# Edits to a minibinder against a ribosomal protein L7/L12 C-terminal domain-containing protein

The target was a ribosomal protein L7/L12 C-terminal domain-containing protein from Rhodanobacteraceae.

Target sequence: MMDLTTYPWAWPVLAFAAGFLLARMIYRRTDTHAAPRRDISDSEIDAALRSRQTIEAIKLYRQRTGCDLKEAKTAIQARAARLDITP

Starting binder: SEAEEILDIIEDLLEAVEEKPYLEDKETLKSILNSDKSIAEEAKKDPNSEEAKMLLKMIMAILDAIFDIVANN

In silico complex, binder last:
Amino acid sequence: MMDLTTYPWAWPVLAFAAGFLLARMIYRRTDTHAAPRRDISDSEIDAALRSRQTIEAIKLYRQRTGCDLKEAKTAIQARAARLDITP
Amino acid sequence: SEAEEILDIIEDLLEAVEEKPYLEDKETLKSILNSDKSIAEEAKKDPNSEEAKMLLKMIMAILDAIFDIVANN
Repeated sequence: MMDLTTYPWAWPVLAFAAGFLLARMIYRRTDTHAAPRRDISDSEIDAALRSRQTIEAIKLYRQRTGCDLKEAKTAIQARAARLDITP
Repeated sequence: SEAEEILDIIEDLLEAVEEKPYLEDKETLKSILNSDKSIAEEAKKDPNSEEAKMLLKMIMAILDAIFDIVANN
């Protein structure tokens, strides 16, 4: 039997967040679905990093590779370190 | 650690949201990100707790959804 009482305050907070985001997705249909873009260059990703646009760099990396957010963050963080960029 | 990785993503998203003055639902997204941050910081204190691991998994799903919003606006 799972004990969920150690963090009783956290579960309502996360449930609200999930419900809000789900409702937003349902009521705000987007017409754009980003296709994979395997042609995205390293220089384009590096340009985003040099402009301190970390989210854009992660987005480009995800569009090129198809990886999840955590994998993309790890890869971009490692890339920024190799380029001596503070992301 | 898992919690530290999640906290890094939260900070990136908070920064990105702050830089978008016309983002729809900006204040609600900020509130969600700050709540997730507080939960992840508590979960970091007990990394072997199965409840903490479940909370972090749910937070990751929430962050992925927020990332899609922020990255495409």

All structures and effects on binding were computed with a model rather than measured.

## 1. Ile59 and Asp64

The starting binder, the initial template, received lysine in place of Ile59, which touched target Leu14, and glutamate in place of Asp64, which paired with target Arg62. Computed binding went down. Glu64 kept the salt bridge and reached target Leu69, but packing around Leu14 thinned, suggesting that this nonpolar patch tolerated charge poorly.

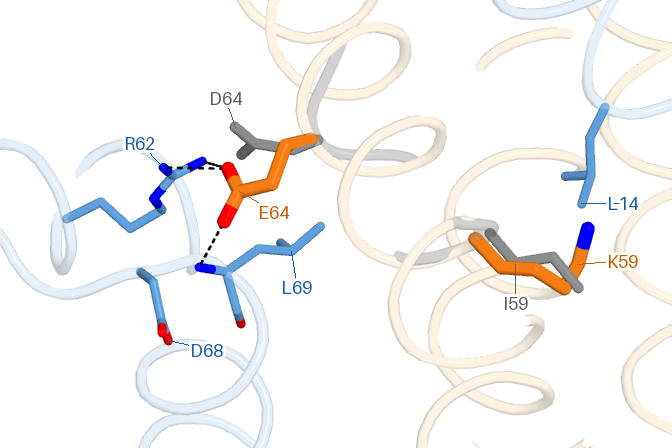
Lys59 and Glu64 (orange) replacing Ile59 and Asp64 (gray), with target Leu14, Arg62 and Leu69 (blue). Dashes in these pictures mark polar contacts in a single prediction; only those that persist from model to model count as bonds in the text.

## 2. Asp8, Leu13, Ala43 and Phe67

This mutant had serine in place of Asp8, isoleucine in place of Leu13, valine in place of Ala43 and histidine in place of Phe67. On the target, Asp8 grazed Lys73, Leu13 touched Ile55, Ala43 grazed Tyr7, and Phe67 lay among Ile55, Ile58, Lys59, Arg62 and Leu69. Predicted affinity barely changed. His67 occupied the same pocket and added hydrogen bonds, its flat ring perhaps mimicking phenylalanine.

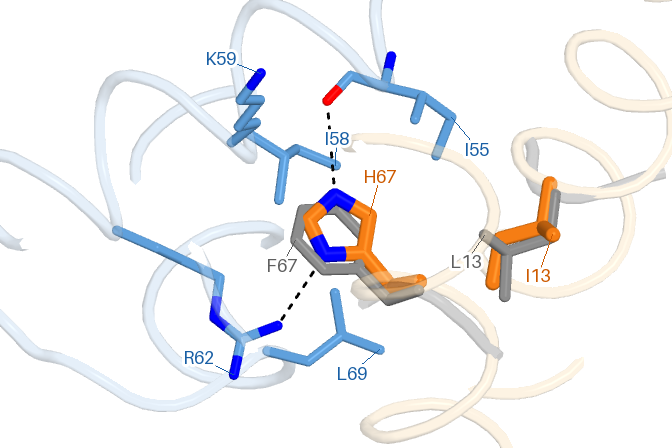
His67 and Ile13 replacing Phe67 and Leu13, near target Ile55, Ile58 and Arg62.

## 3. Asp8, Asp12, Ala65 and Phe67

Glycine stood in place of Asp8, Asp12 and Ala65, and serine in place of the pocket residue Phe67. Asp12 had paired with target Lys73, and Ala65 had touched target Leu21. Computed binding fell sharply, and no reliable complex emerged. Losing the ring or salt bridge, or loosening the helices with glycine, could have been responsible.

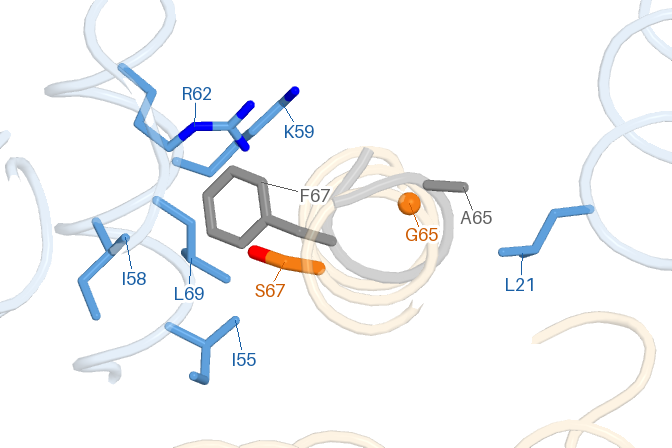
Ser67 and Gly65 replacing Phe67 and Ala65, with target Leu21, Ile55 and Leu69.

## 4. Asp36, Glu51, Ile66 and Ala71

The edits were valine in place of Asp36, leucine in place of Glu51, and tryptophan in place of Ile66 and Ala71. Glu51 had hydrogen-bonded to the target's Trp11 and Tyr7 backbone; the others adjoined target Leu14, Leu21 and Lys59, respectively. Predicted affinity decreased greatly. Leu51 still touched Trp11 but could not form those bonds, one plausible cause.

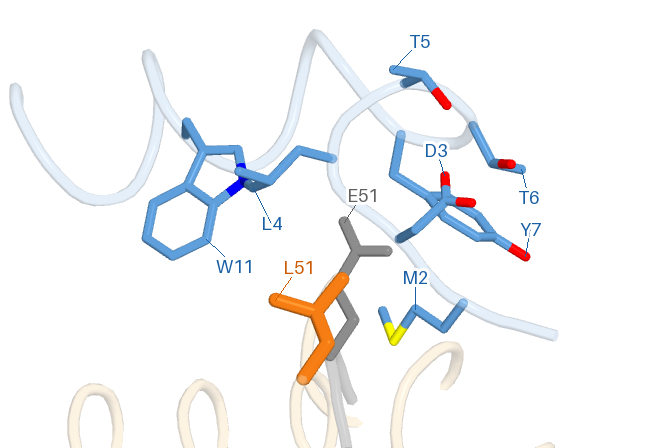
Leucine in place of Glu51, near target Leu4, Tyr7 and Trp11.

## 5. Ser35 and Phe67

Tyrosine was put in place of both Ser35, which grazed target Val13, and Phe67, in the target's Ile55 pocket. The mutant was predicted to bind more weakly. Tyr35 rested against Val13 and Tyr67 retained the pocket's partners, so the contacts did not explain the loss.

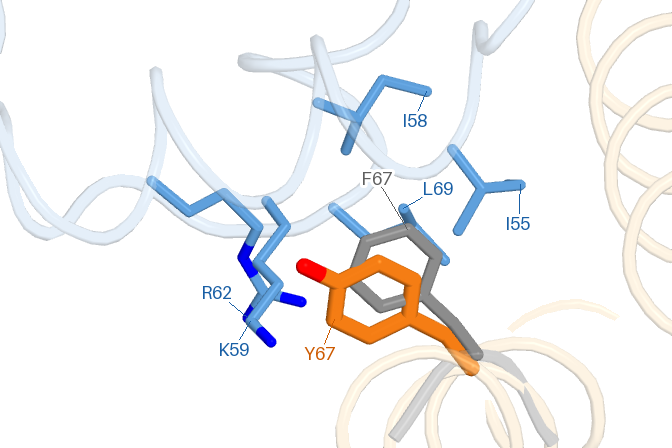
Tyrosine in place of Phe67, among target Ile55, Ile58 and Leu69.

## 6. Asp8 and Ala43

Serine in place of Asp8 and valine in place of Ala43 returned as a pair, at sites that had scarcely reached target Lys73 and Tyr7. Computed binding went up, and this mutant became the template. Ser8 hydrogen-bonded to Lys73 and the larger Val43 packed against Tyr7; either could have helped. The additional edits in mutant 2 had apparently offset this gain.

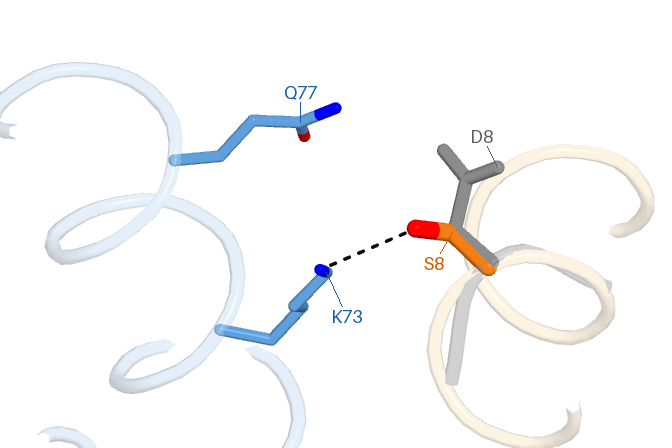
Serine in place of Asp8, beside target Lys73 and Gln77.

## 7. Glu51 and Ile66

Methionine was introduced in place of Glu51, which hydrogen-bonded to target Thr6, Tyr7 and Trp11, and of Ile66, which touched target Leu21. A large decrease in predicted affinity followed. Met66 kept its partner, whereas Met51 offered only packing, pointing to the missing hydrogen bonds.

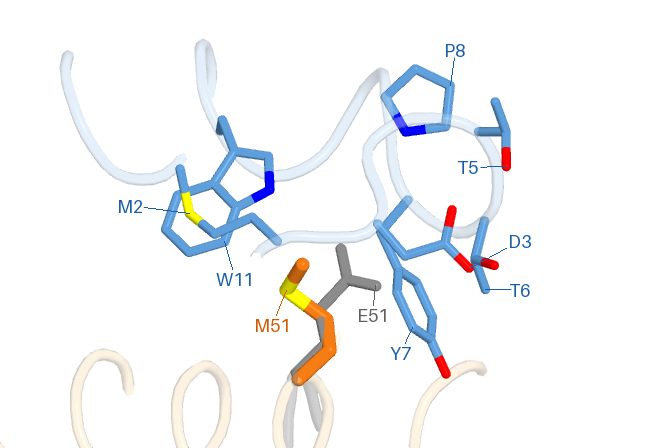
Methionine in place of Glu51, near target Met2, Tyr7 and Trp11.

## 8. Glu51 and Ile66

The same contacts were probed with valine in place of both Glu51 and Ile66. Computed binding went down. Val66 still met target Leu21, while Val51 touched target Met2, Asp3 and Tyr7 without hydrogen bonding. Nonpolar packing again seemed a poor substitute for the carboxylate, although position 66 had changed each time too.

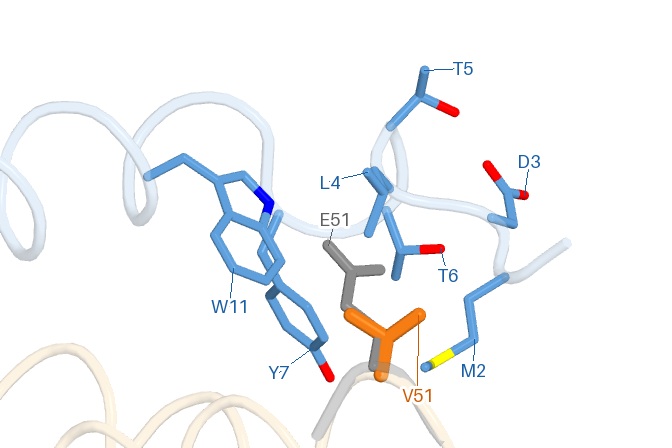
Valine in place of Glu51, near target Met2, Asp3 and Tyr7.

## 9. Glu5, Ser8, Met58 and Ile69

This mutant carried aspartate in place of Glu5, tyrosine in place of Ser8 and Ile69, and asparagine in place of Met58. On the target, Glu5 had grazed Lys70, Ser8 bonded to Lys73, Ile69 touched Arg24, and Met58 covered Trp11 and Leu14. It was predicted to bind much more weakly. The replacements made only glancing contact, and short, polar Asn58 probably suited its hydrophobic surroundings poorly.

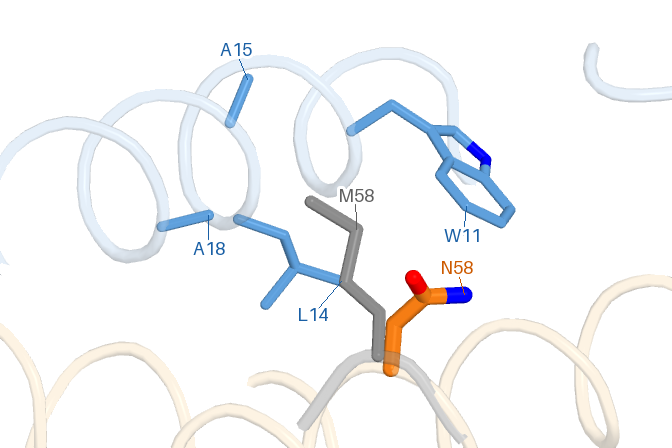
Asparagine in place of Met58, facing target Trp11 and Leu14.

## 10. Asp64 and Ala65

Phenylalanine in place of Asp64 and serine in place of Ala65 altered the partners of target Arg62 and Leu21, respectively. Predicted affinity decreased. Neither newcomer engaged the target closely, so the lost Arg62 salt bridge, reduced Leu21 packing or both likely mattered.

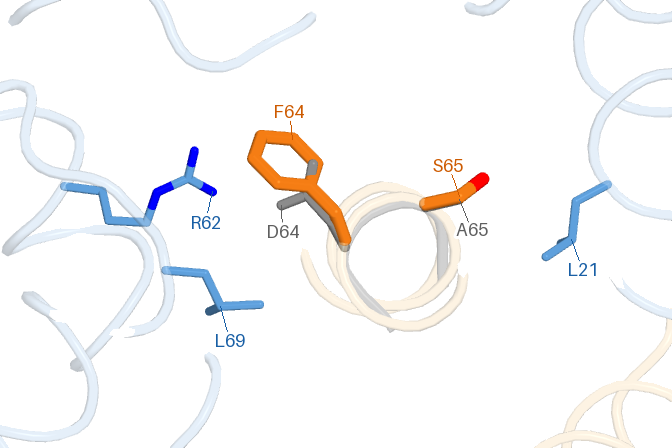
Phe64 and Ser65 replacing Asp64 and Ala65, near target Leu21, Arg62 and Leu69.

## 11. Glu5, Ala52, Asp64 and Asp68

The binder received methionine in place of Glu5, glycine in place of Ala52, glutamate in place of Asp64 and proline in place of Asp68. Only Asp64, paired with target Arg62, had made a firm contact. Predicted affinity increased, making this the template. The longer Glu64 kept that bridge and hydrogen-bonded to the target's Leu69 backbone, while Met5 lay against target Lys73 and Thr74. Either may have contributed; Gly52 and Pro68 made little or no contact.

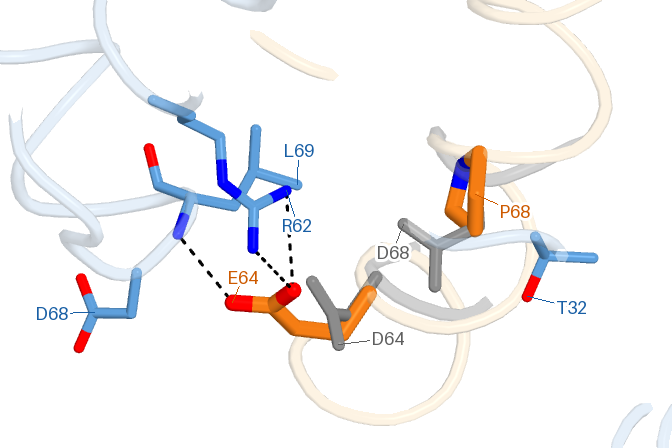
Glu64 and Pro68 replacing binder Asp64 and Asp68, with target Arg62, Asp68 and Leu69.

## 12. Glu50, Met60, Pro68 and Ile69

Aspartate went in place of Glu50 and Met60, serine in place of Pro68, and threonine in place of Ile69. Met60 had touched target Leu69 and Lys70, and Ile69 target Arg24; the others lacked steady partners. Computed binding dropped steeply, leaving the binder's placement uncertain. Charge at the formerly nonpolar position 60 was a possible cause.

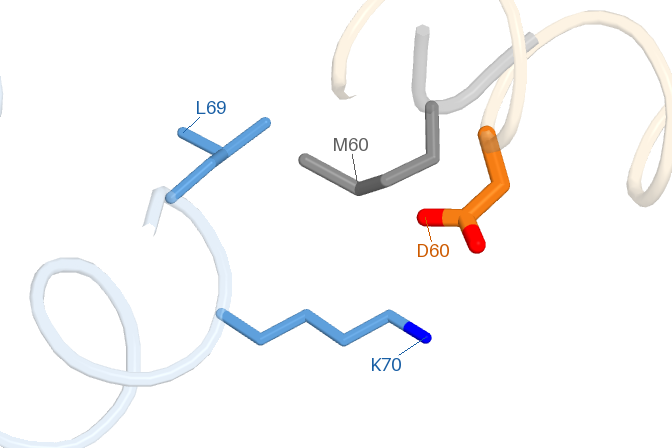
Aspartate in place of Met60, with target Leu69 and Lys70.

## 13. Asp46 and Ile59

This mutant had methionine in place of both Asp46, a loop residue skimming target Tyr7, and Ile59, which met target Leu14. Predicted affinity decreased markedly, with no dependable binding geometry. Isoleucine's branched shape may have mattered, but the old contacts did not explain so large a loss.

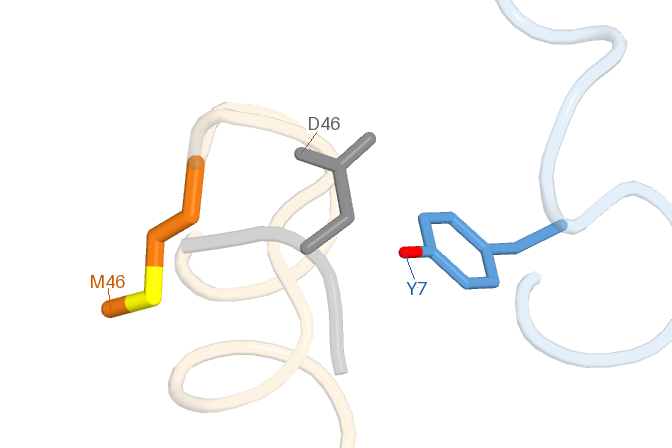
Methionine in place of Asp46, overlaid on the template's pose near target Tyr7.

## 14. Met5 and Leu55

Glutamate returned in place of Met5, which touched target Lys73 and Thr74, alongside isoleucine in place of Leu55, which touched target Tyr7, Ala10 and Trp11. Computed binding stayed about level, and the template was retained. Glu5 paired with target Lys70, and Ile55 exchanged Ala10 for target Leu14, suggesting roughly even trades.

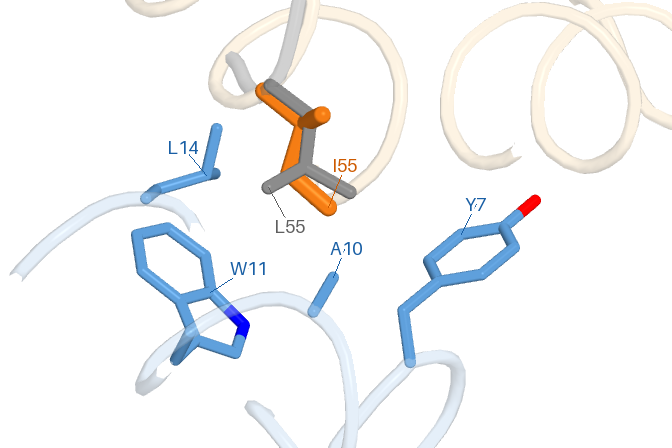
Isoleucine in place of Leu55, among target Tyr7, Ala10, Trp11 and Leu14.

## 15. Asp25 and Ile39

The edits were glutamine in place of Asp25, which touched target Phe20 and paired with Arg24, and valine in place of Ile39, which contacted target Trp9, Ala10, Val13 and Leu14. Computed binding went far down, and the complex could not be modelled confidently. Neutralizing the salt bridge or shortening a well-surrounded side chain could have accounted for this.

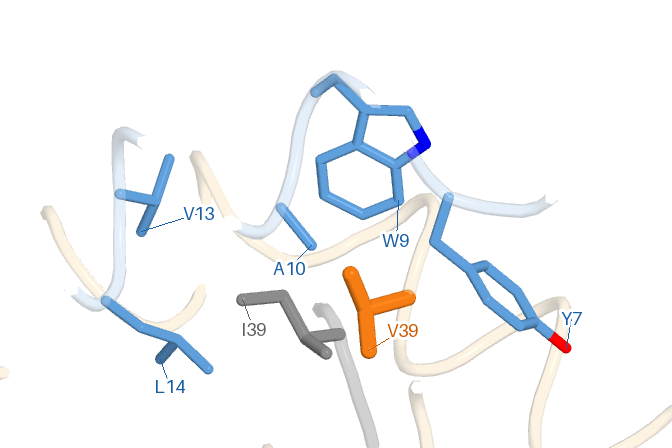
Valine in place of Ile39, overlaid on the template's pose near target Trp9, Ala10, Val13 and Leu14.

## 16. Ser35 and Phe67

Arginine in place of Ser35, at the edge of target Val13, accompanied histidine in place of the pocket residue Phe67. Predicted affinity was essentially unchanged, and neither edit was kept. Arg35 leaned on Val13, while His67 hydrogen-bonded to the target's Arg62 and Ile55 backbone, perhaps compensating for a less hydrophobic ring.

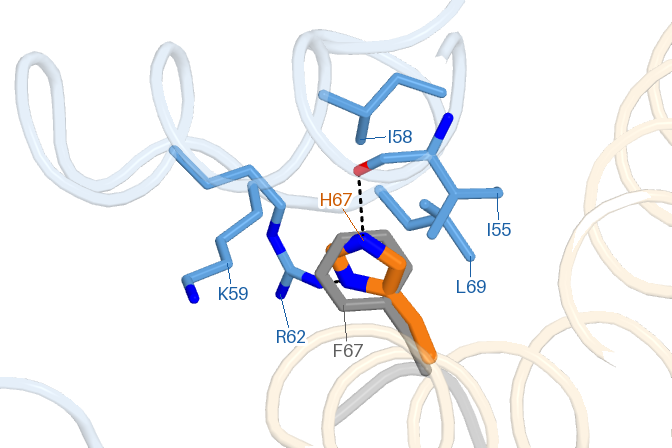
Histidine in place of Phe67, among target Ile55, Ile58 and Arg62.

## 17. Ile9 and Glu64

Valine stood in place of Ile9, which touched target Leu69 and Lys73, and lysine in place of Glu64, the partner of target Arg62 and Leu69. The mutant was predicted to bind far more weakly. Lys64 paired with target Asp68 but lost the Arg62 bridge and backbone bond, while binder Val9 and Met60 lost contact with Leu69. The new ion pair apparently could not offset these losses.

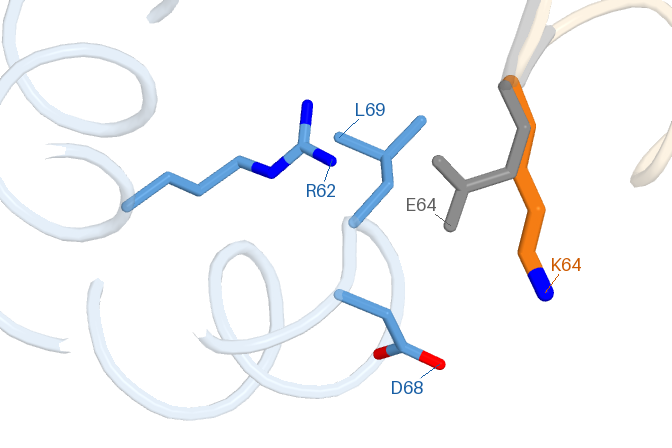
Lysine in place of Glu64, near target Arg62, Asp68 and Leu69.

## 18. Glu24, Glu42, Glu51 and Ile69

This mutant combined aspartate in place of Glu24, tyrosine in place of Glu42, lysine in place of Glu51 and valine in place of Ile69. Their target partners had included Arg28, Trp9, Trp11 and Arg24, respectively. Predicted affinity decreased sharply, and no trustworthy arrangement was found. Lysine's inability to accept Glu51's hydrogen bonds was a likely contributor.

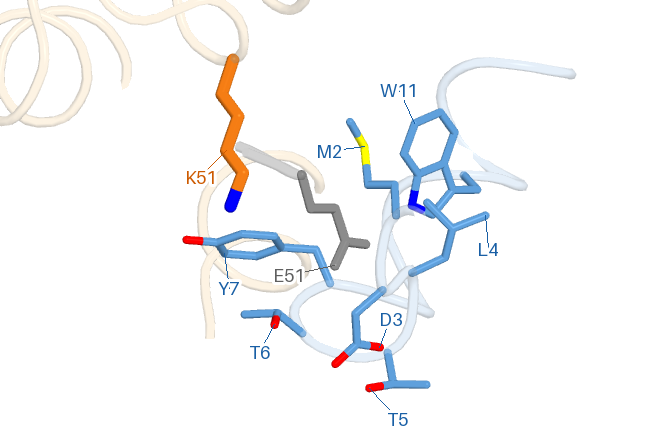
Lysine in place of Glu51, overlaid on the template's pose near target Thr6, Tyr7 and Trp11.

## 19. Ile9, Leu55, Met58 and Ala71

Phenylalanine went in place of Ile9, tyrosine in place of Leu55 and Ala71, and threonine in place of Met58. On the target, Ile9 had touched Leu69 and Lys73, Leu55 and Met58 shared Trp11, and Ala71's backbone bonded to Lys59. Computed binding went down substantially. Phe9 kept its partners, but Tyr55 and Thr58 both left Trp11 and the Lys59 bond disappeared, which may explain the drop.

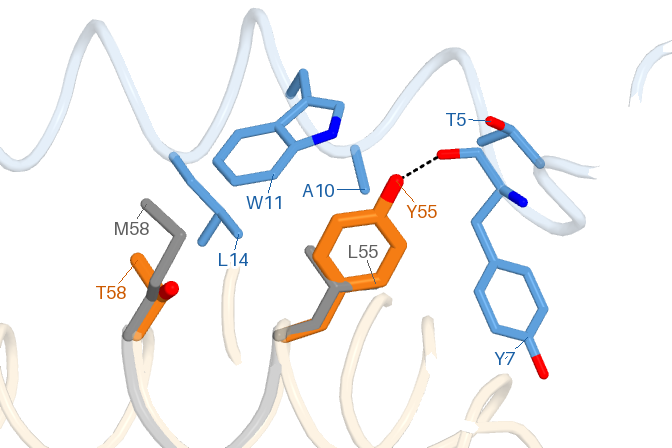
Tyr55 and Thr58 replacing Leu55 and Met58, near target Tyr7, Trp11 and Leu14.

## What the predictions favored

Mutant 11 was the best overall and was predicted to bind far more tightly than the starting binder. It carried Ser8 and Val43 from mutant 6, plus Met5, Gly52, Glu64 and Pro68.

Final binder: SEAEMILSIIEDLLEAVEEKPYLEDKETLKSILNSDKSIAEEVKKDPNSEEGKMLLKMIMAILEAIFPIVANN

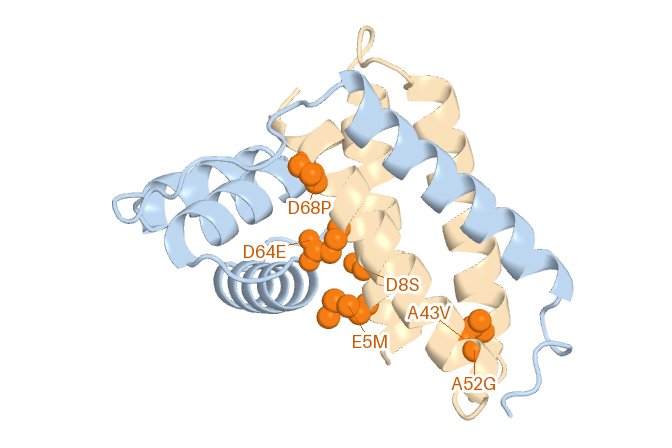
The final complex, with the target pale blue, the binder pale orange and changed side chains as orange spheres.

Edits always came in groups, so preferences at single positions remained inferences. Along the target's hydrophobic stretch from Tyr7 to Leu21, the predictions favored nonpolar binder side chains: Ile39, Val43, leucine or isoleucine at 55, Met58 and Ile59. Acidic binder residues flanked this surface, with Glu51 accepting hydrogen bonds at one end and Asp25 pairing with target Arg24 at the other.

At the target's second patch, from Ile55 to Lys73, they favored a binder with phenylalanine or histidine at 67, Glu64 reaching target Arg62 and the Leu69 backbone, nonpolar Ile9 and Met60 against Leu69, and Ser8 and Asp12 facing Lys73.

Predicted affinity was lower in mutants that replaced Glu51, removed the negative charge at 25 or 64, put polar or charged residues at 58 to 60, placed serine or tyrosine at 67, or introduced several helical glycines together.